# A minibinder at the strand and helix surface of a condensation domain-containing protein

The binder covers a surface where a β-strand runs beside an α-helix. This surface belongs to the target, a condensation domain-containing protein from Kineosporiaceae, and it offers backbone hydrogen bonds along the strand and a mix of nonpolar and charged side chains along the helix.

Target sequence: MGSESLPLWSVTLTVAGEAVDVCEVRAALDRLLAQHPFLSSVRYSATRAELRYWDEARDVDDAAAMALRLWPEHRVSAGLPAWSVAGLEVVDRATVEHRAQATGRHRRGLSARRPRTLDLIGDIAPW

Starting minibinder, 64 residues: MDARYLSLYLSASGYRLWFPYGGDPDEARPYADIPAEYLAGADEAGFDERFRRLLRRLKAELAR

Co-folded model of the target and the binder:
Amino acid sequence: MGSESLPLWSVTLTVAGEAVDVCEVRAALDRLLAQHPFLSSVRYSATRAELRYWDEARDVDDAAAMALRLWPEHRVSAGLPAWSVAGLEVVDRATVEHRAQATGRHRRGLSARRPRTLDLIGDIAPW
Amino acid sequence: MDARYLSLYLSASGYRLWFPYGGDPDEARPYADIPAEYLAGADEAGFDERFRRLLRRLKAELAR
Repeated sequence: MGSESLPLWSVTLTVAGEAVDVCEVRAALDRLLAQHPFLSSVRYSATRAELRYWDEARDVDDAAAMALRLWPEHRVSAGLPAWSVAGLEVVDRATVEHRAQATGRHRRGLSARRPRTLDLIGDIAPW
Repeated sequence: MDARYLSLYLSASGYRLWFPYGGDPDEARPYADIPAEYLAGADEAGFDERFRRLLRRLKAELAR
């Protein structure tokens, strides 16, 4: 039972490739989001997409490996274009919170500590 | 040495990986280039282990 609290990682994955009809890209991303309700936001164009989400993983390496597999593993089921990784950033939660404090956010408790949201409100928008 | 951050971006020769462990994130940061083919086939069996092994090697080199 691996439910002991694994660290959380903020993941930003960017993929890019040959142009595809942007309406088809959006439809495929809608399907991906339905399959993976933990995606926080998605931005896209005819040639690239940016996916952001929180991941529970034992370390940054696992979070990065999972992020790199996200697109190719779900291409067929979601109908995603055959794009490849253009960028990846994985940052642990403590660092994200520390940076938020350092940038002048003086109010406490207004960080990623707003869990409740379960509502997969993945926000999908064009660039 | 535990990295709390990983950044990887496409470059002219493949992917460039930054590993800002222990360093000032605003200073020049060490990086490693990896061949683009290394990330090909990420959906194939064995990718996770191969990727973790690569990262472990690069982190050791960048931390020197």

All structures and outcomes here come from comparing computed models of the complex, and none is measured. Each round makes one or more changes to the incumbent, the best binder design so far.

## Around the target's Leu68

Q: In round 1, the change is Phe51Arg. The binder's Phe51 projects from its helix onto the target's Ala64, Ala65 and Leu68. How does the variant fare compared with the incumbent?

A: It is predicted to fare far worse, and it cannot be placed on the target with confidence. The likely reason is that arginine brings a charge onto a nonpolar patch, where it would shed water with little compensation. Phe51 stays.

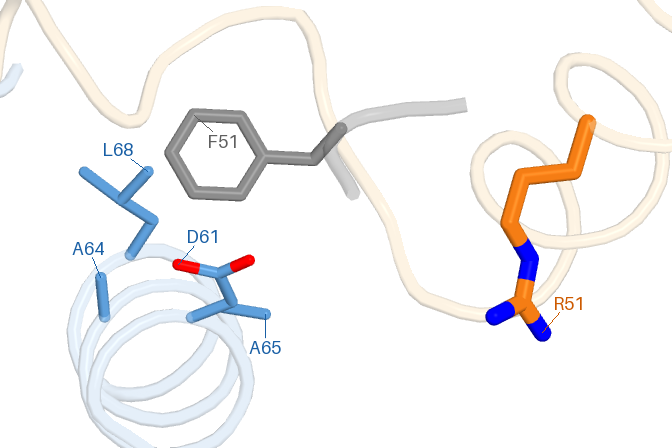
Phe51Arg is laid onto the earlier pose near the target's Ala64, Ala65 and Leu68, with the old side chain gray, the new one orange and target residues blue. Only one of the repeated predictions is pictured each time, with dashes for its possible hydrogen bonds; only those that persist from model to model count as bonds in the text.

Q: Round 2 tries Phe47Trp. The binder's Phe47, on the same helix, rests against the target's Leu68 and Arg69. Where does the variant land relative to the incumbent?

A: Far below it in the prediction, with no reliable bound arrangement. Tryptophan is still aromatic, so its larger double ring may simply not fit the space that phenylalanine occupies. Phe47 is retained.

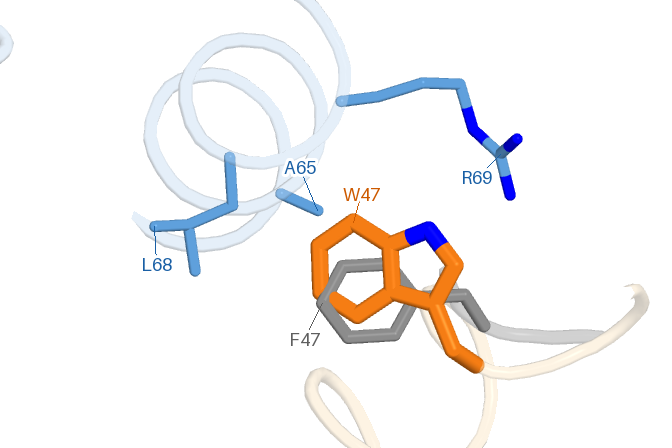
Phe47Trp is shown with the target's Ala65, Leu68 and Arg69.

Q: Round 3 makes Leu39Trp in a binder loop, where the leucine touches the target's Leu68. Can you predict the effect on complex formation?

A: Complex formation is predicted to be strongly disfavoured, and the change is dropped. The placement is too uncertain to reveal new contacts, but the extra bulk plausibly crowds a spot already shared with the binder's Phe47 and Phe51.

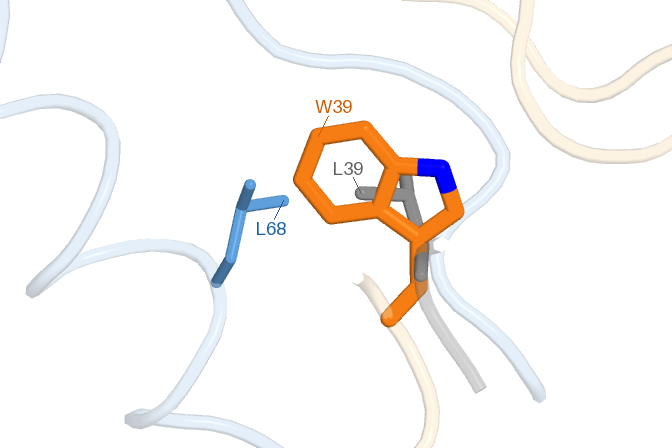
Leu39Trp is shown beside the target's Leu68.

## Along the paired strands

Q: Round 4 brings Leu10Ala to the binder's first strand. The leucine touches the target's Ala86, and their backbones are hydrogen bonded. Does the change improve affinity?

A: Yes, predicted affinity improves greatly, and this variant becomes the incumbent. Alanine keeps both interactions, while the binder's Ser7 gains contact with the target's Glu89. The contacts hardly explain so large a gain, though a smaller side chain may let the strands settle together more easily.

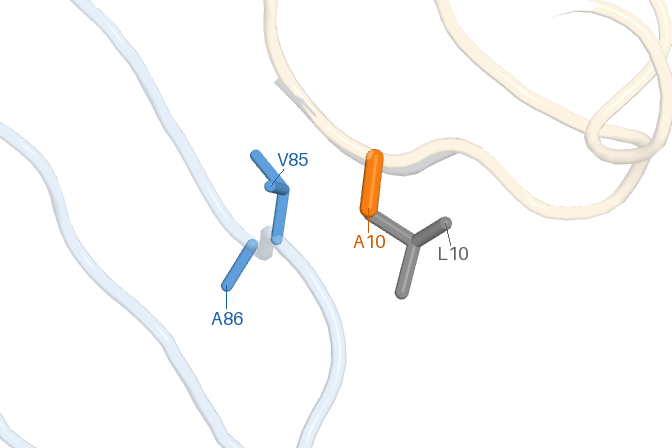
Leu10Ala is shown with the target's Val85 and Ala86.

Q: Round 5 combines Tyr5Ala, Tyr9Val and Tyr15Ile. On the binder's first strand, Tyr5 touches the target's Val91 and Tyr9 the target's Gly87. On its second, Tyr15 lies against the target's Val85 and hydrogen bonds to that residue's backbone. How does this variant fare?

A: It fares far worse in the model and is discarded. Ala5 still reaches the target's Val91, but Val9 only grazes the target and Ile15 has no lasting contact. The binder's Ser7, Ala42 and Asp43 also lose contacts. The shorter side chains probably lack tyrosine's reach and hydrogen bonding, although no single change can be blamed.

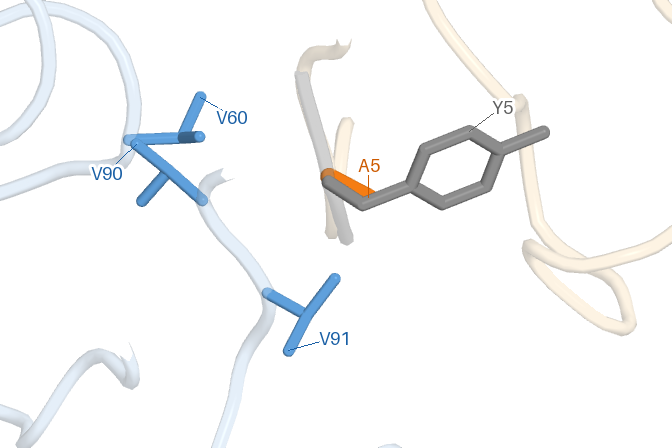
Tyr5Ala is shown with the target's Val60, Val90 and Val91.

Q: Round 6 tests Ser7Leu on the binder's first strand, where the serine meets the target's Glu89. Where does it land relative to the incumbent?

A: On par, as computed, so serine stays. Leucine also meets the target's Glu89, which gains a hydrogen bond from the binder's Tyr9, and the binder's Asp26 forms a salt bridge with the target's Arg99. Added contacts need not mean a better prediction.

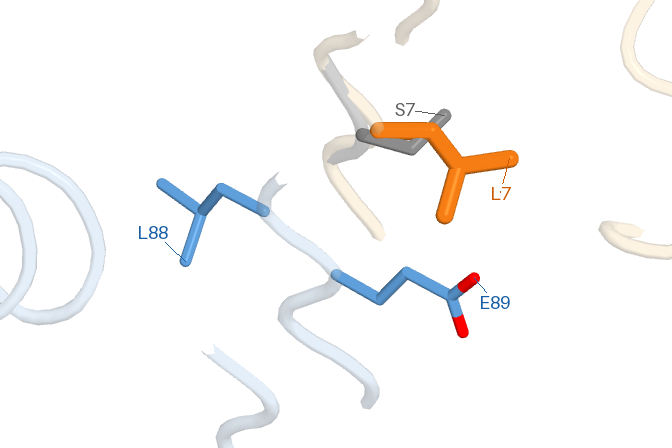
Ser7Leu is shown with the target's Leu88 and Glu89.

## The loops and the helix face

Q: Round 7 joins Ala3His, Ser7Ile and Asp43Tyr. Near the binder's N-terminus, Ala3 brushes the target's Asp92 and Thr95. Its Ser7 touches the target's Glu89, and its loop residue Asp43 touches the target's Pro72 and Glu73. What do you predict for complex formation?

A: It is predicted to be disfavoured, and the incumbent stands. His3 gains a hydrogen bond to the target's Thr95, while Ile7 and Tyr43 keep the old partners. These contacts do not explain the decline.

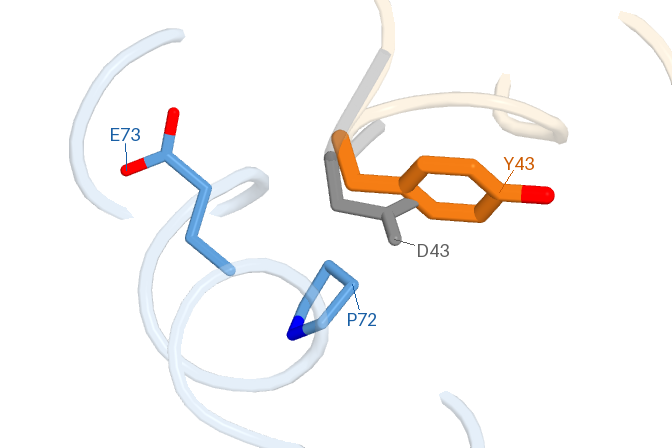
Asp43Tyr is shown with the target's Pro72 and Glu73.

Q: Round 8 makes Asp48Val in the binder's helix, where the aspartate forms a salt bridge with the target's Arg69. Does affinity improve?

A: No, predicted affinity is about steady, and the change is not kept. Valine gives up the salt bridge but lies against the target's Ala65 and Arg69. The binder's Arg4 gains a salt bridge to the target's Asp92 and a hydrogen bond to its Thr95, and the backbone of the binder's Ala42 now hydrogen bonds to the target's Arg69. Gains and losses may cancel.

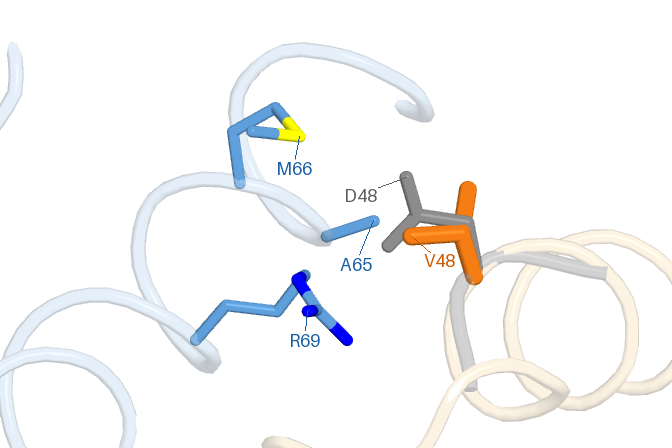
Asp48Val is shown with the target's Ala65, Met66 and Arg69.

Q: Round 9 combines Met1Pro, Ala10Tyr and Phe47Leu. The binder's Met1 has no stable target contact, its Ala10 pairs with the target's Ala86, and its Phe47 touches the target's Leu68 and Arg69. How does the variant fare?

A: It is predicted to fare far worse, with no trustworthy placement, and is set aside. Returning bulk to position 10 could undo the earlier gain, and leucine may fill the space at position 47 poorly. Neither effect is isolated here.

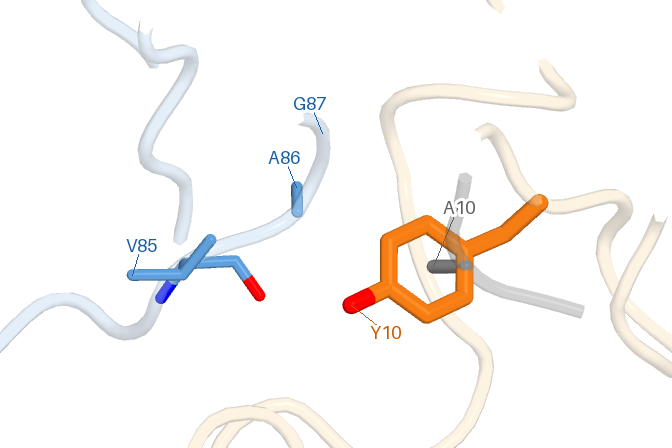
Ala10Tyr is shown with the target's Val85, Ala86 and Gly87.

## Across the target's strand and helix

Q: Round 10 brings Leu8Ile, Tyr9Glu and Trp18Thr. The binder's Leu8 pairs through its backbone with the target's Leu88, its Tyr9 touches the target's Gly87, and its Trp18, on the second strand, has no regular target partner. Where does the variant land?

A: Above the incumbent in the prediction, so all three changes carry forward. Ile8 keeps the backbone bond and now also nestles against the target's Leu68 and Leu88. Glu9 only skims the target's Ala86, Thr18 stays out of the interface, and the binder's Leu6 and Ser7 lose some contact. Branched isoleucine suits a strand and may fill the nonpolar space between the target's strand and helix, but the credit belongs to the set.

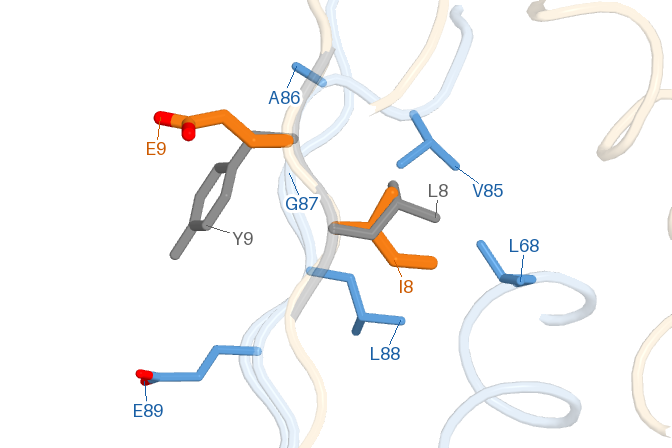
Leu8Ile and Tyr9Glu are shown with the target's Leu68 and its strand from Val85 to Glu89.

Q: Round 11 applies Asp48Val to this new incumbent, whose Asp48 still forms a salt bridge with the target's Arg69. What is the expected effect on complex formation?

A: It is predicted to be essentially unaffected, so aspartate remains. Valine touches the target's Ala65, the binder's Leu39 and Ala42 reach the target's Leu68, and the Ala42 backbone hydrogen bonds to the target's Arg69. The salt bridge again appears replaceable.

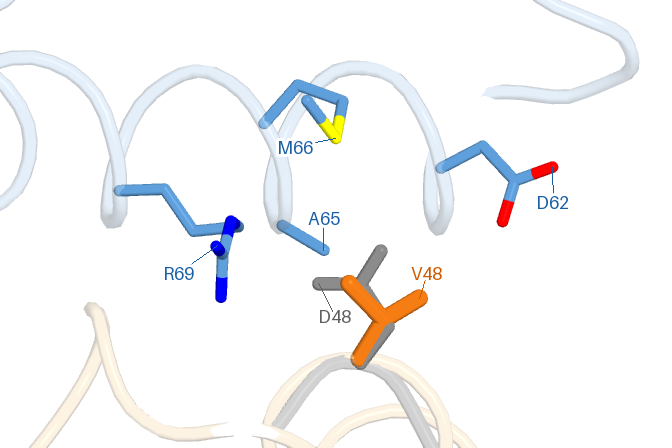
Asp48Val is shown with the target's Asp62, Ala65, Met66 and Arg69.

Q: Round 12 combines Tyr5His, Ala42Val and Asp43His. The binder's Tyr5 touches the target's Val91. In the binder's loop, Ala42 touches the target's Arg69 and Asp43 the target's Pro72 and Glu73. Does affinity improve?

A: No, predicted affinity drops, and none of the changes is kept. His5 holds the target's Val91 and adds a hydrogen bond to its Thr95. Val42 spreads over the target's Leu68, Arg69 and Pro72, while His43 scarcely reaches that proline. A poorer loop fit is one possible cause, but the changes cannot be separated.

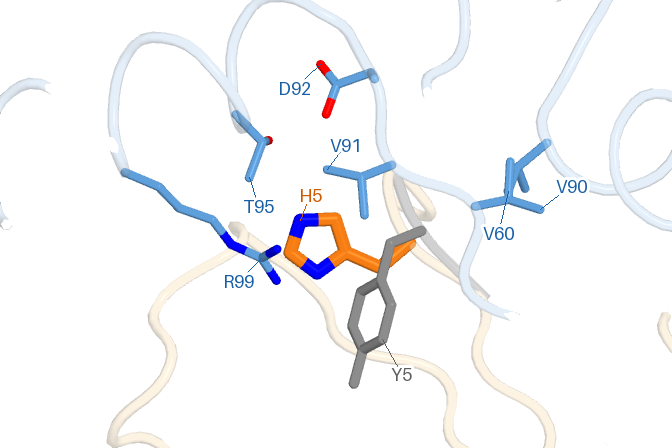
Tyr5His is shown with target residues including Val91, Asp92 and Thr95.

Q: Round 13 makes Ser7Leu, now that the binder's Ser7 only brushes the target's Leu88 and Glu89. How does it fare against the incumbent?

A: It fares about equally in the model and is not adopted. Leucine restores contact with the target's Glu89, but a nonpolar side chain probably gains little beside that charged residue.

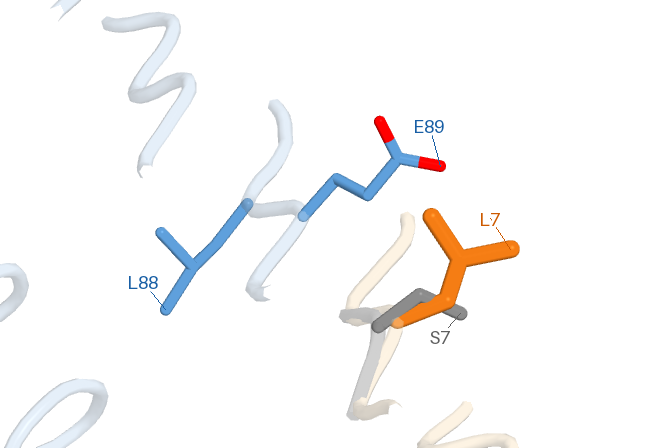
Ser7Leu is shown beside the target's Leu88 and Glu89.

## The acidic rim and the binder's second strand

Q: Round 14 joins Ala3Pro, Ser7Leu and Arg52Lys. The binder's Ala3 grazes the target's Trp9 and Val60, and its Ser7 grazes the target's Leu88 and Glu89. Its helix residue Arg52 forms salt bridges with the target's Asp59 and Asp62. Where does the variant land?

A: It is predicted to be on par, leaving the incumbent in place. Pro3 remains peripheral, and Leu7 meets the target's Glu89. Lys52 keeps the bridge to the target's Asp62 and touches its Asp61, suggesting that either positive side chain can serve this acidic patch.

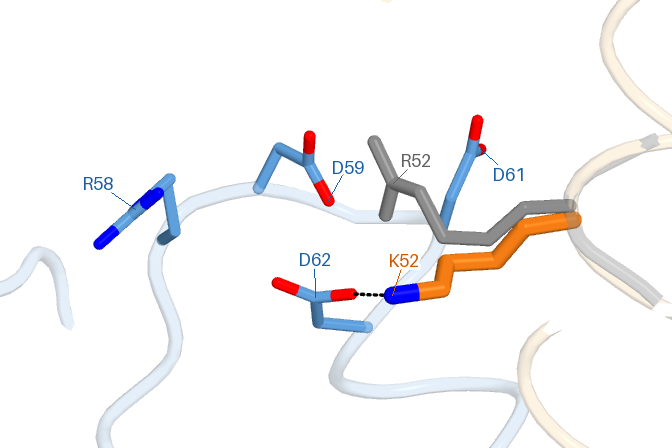
Arg52Lys is shown with the target's Arg58, Asp59, Asp61 and Asp62.

Q: Round 15 makes Pro20Ala on the binder's second strand, where the proline has no sustained contact with the target. What do you predict for complex formation?

A: It is predicted to be favoured, and the variant becomes the incumbent. Alanine has no sustained target contact either, but the binder's Arg4 gains a salt bridge with the target's Asp92, and its Ala42 reaches the target's Leu68. Proline restricts the backbone and lacks an amide hydrogen, so replacing it may help indirectly through the binder's own sheet.

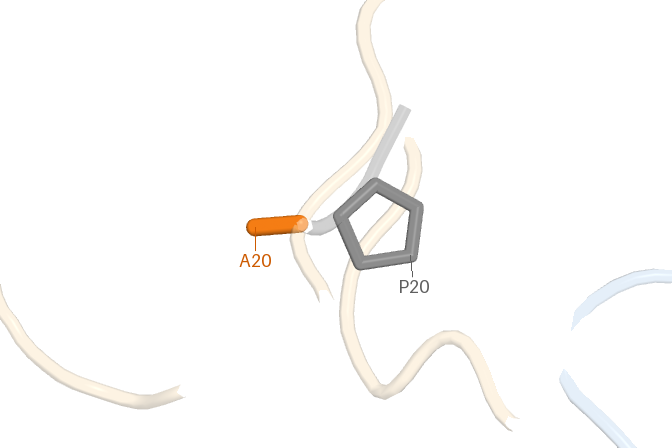
Pro20Ala is shown with no target residue close enough to draw.

Q: Round 16 tests Leu55Ala in the binder's helix, where the leucine leans on the target's Asp61. Does affinity improve?

A: No, predicted affinity drops sharply, so leucine stays. Alanine still touches the same aspartate, while the binder's Ala42 loses the target's Leu68. These small shifts explain little, though leucine's bulk may support the helix in its binding position.

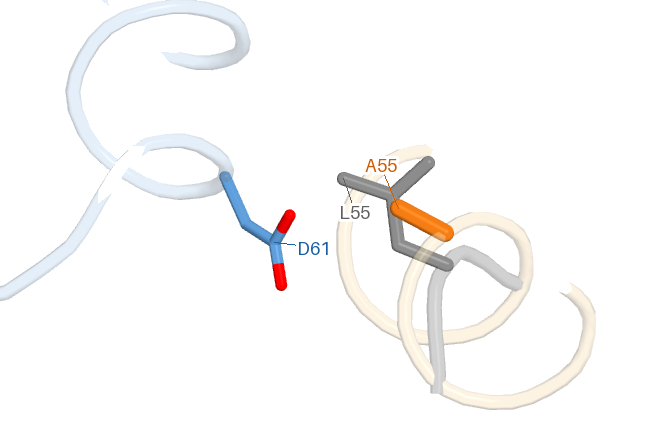
Leu55Ala is shown with the target's Asp61.

Q: Round 17 tries Arg4Leu on the binder's first strand. The arginine lies against the target's Asp92, sharing a backbone hydrogen bond and a salt bridge with it. How does the variant fare?

A: It is predicted to fare far worse, with no dependable bound position, and arginine is retained. Leucine could still offer the backbone bond, so the likely loss is the long, positive side chain beside an acidic partner.

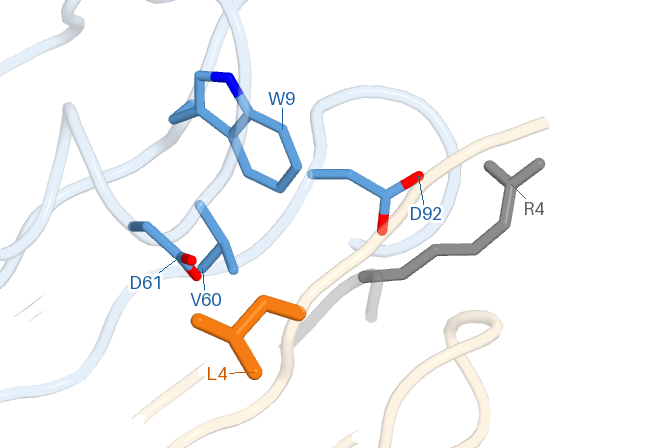
Arg4Leu is laid onto the earlier pose near the target's Trp9, Val60, Asp61 and Asp92.

## The whole interface

The best design overall is the incumbent from round 15, carrying Leu8Ile, Tyr9Glu, Leu10Ala, Trp18Thr and Pro20Ala. It is predicted to be far better than the start, and its interface is modelled with confidence.

Final sequence: MDARYLSIEASASGYRLTFAYGGDPDEARPYADIPAEYLAGADEAGFDERFRRLLRRLKAELAR

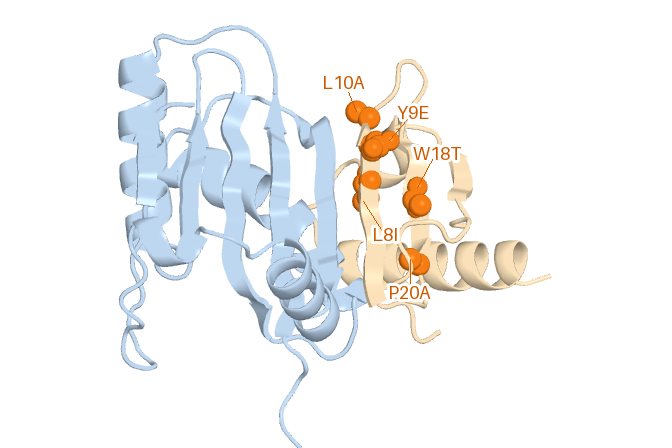
The final complex is shown with the target pale blue, the binder pale orange and the side chains that differ from the start as orange spheres.

The predictions favour a binder strand whose positions 4, 6, 8 and 10 pair with the backbone of the target's Asp92, Val90, Leu88 and Ala86. They favour positive arginine at binder position 4, small alanine at 10 and, away from the interface, alanine over proline at 20. Nonpolar isoleucine at 8 and the tyrosines at 5 and 15 are supported only by combined changes.

Against the target's helix, they favour phenylalanines at binder positions 47 and 51 over the nonpolar patch around the target's Leu68, with leucines at binder positions 39 and 55. Positive side chains at 52 and 59 face the target's Asp62 and Asp61, although removing those charges is untested. Binder position 7 tolerates leucine and 48 tolerates valine, without predicted gain. The changes to avoid are tryptophan at 39 or 47, arginine at 51, renewed bulk at 10, alanine at 55 and leucine at 4.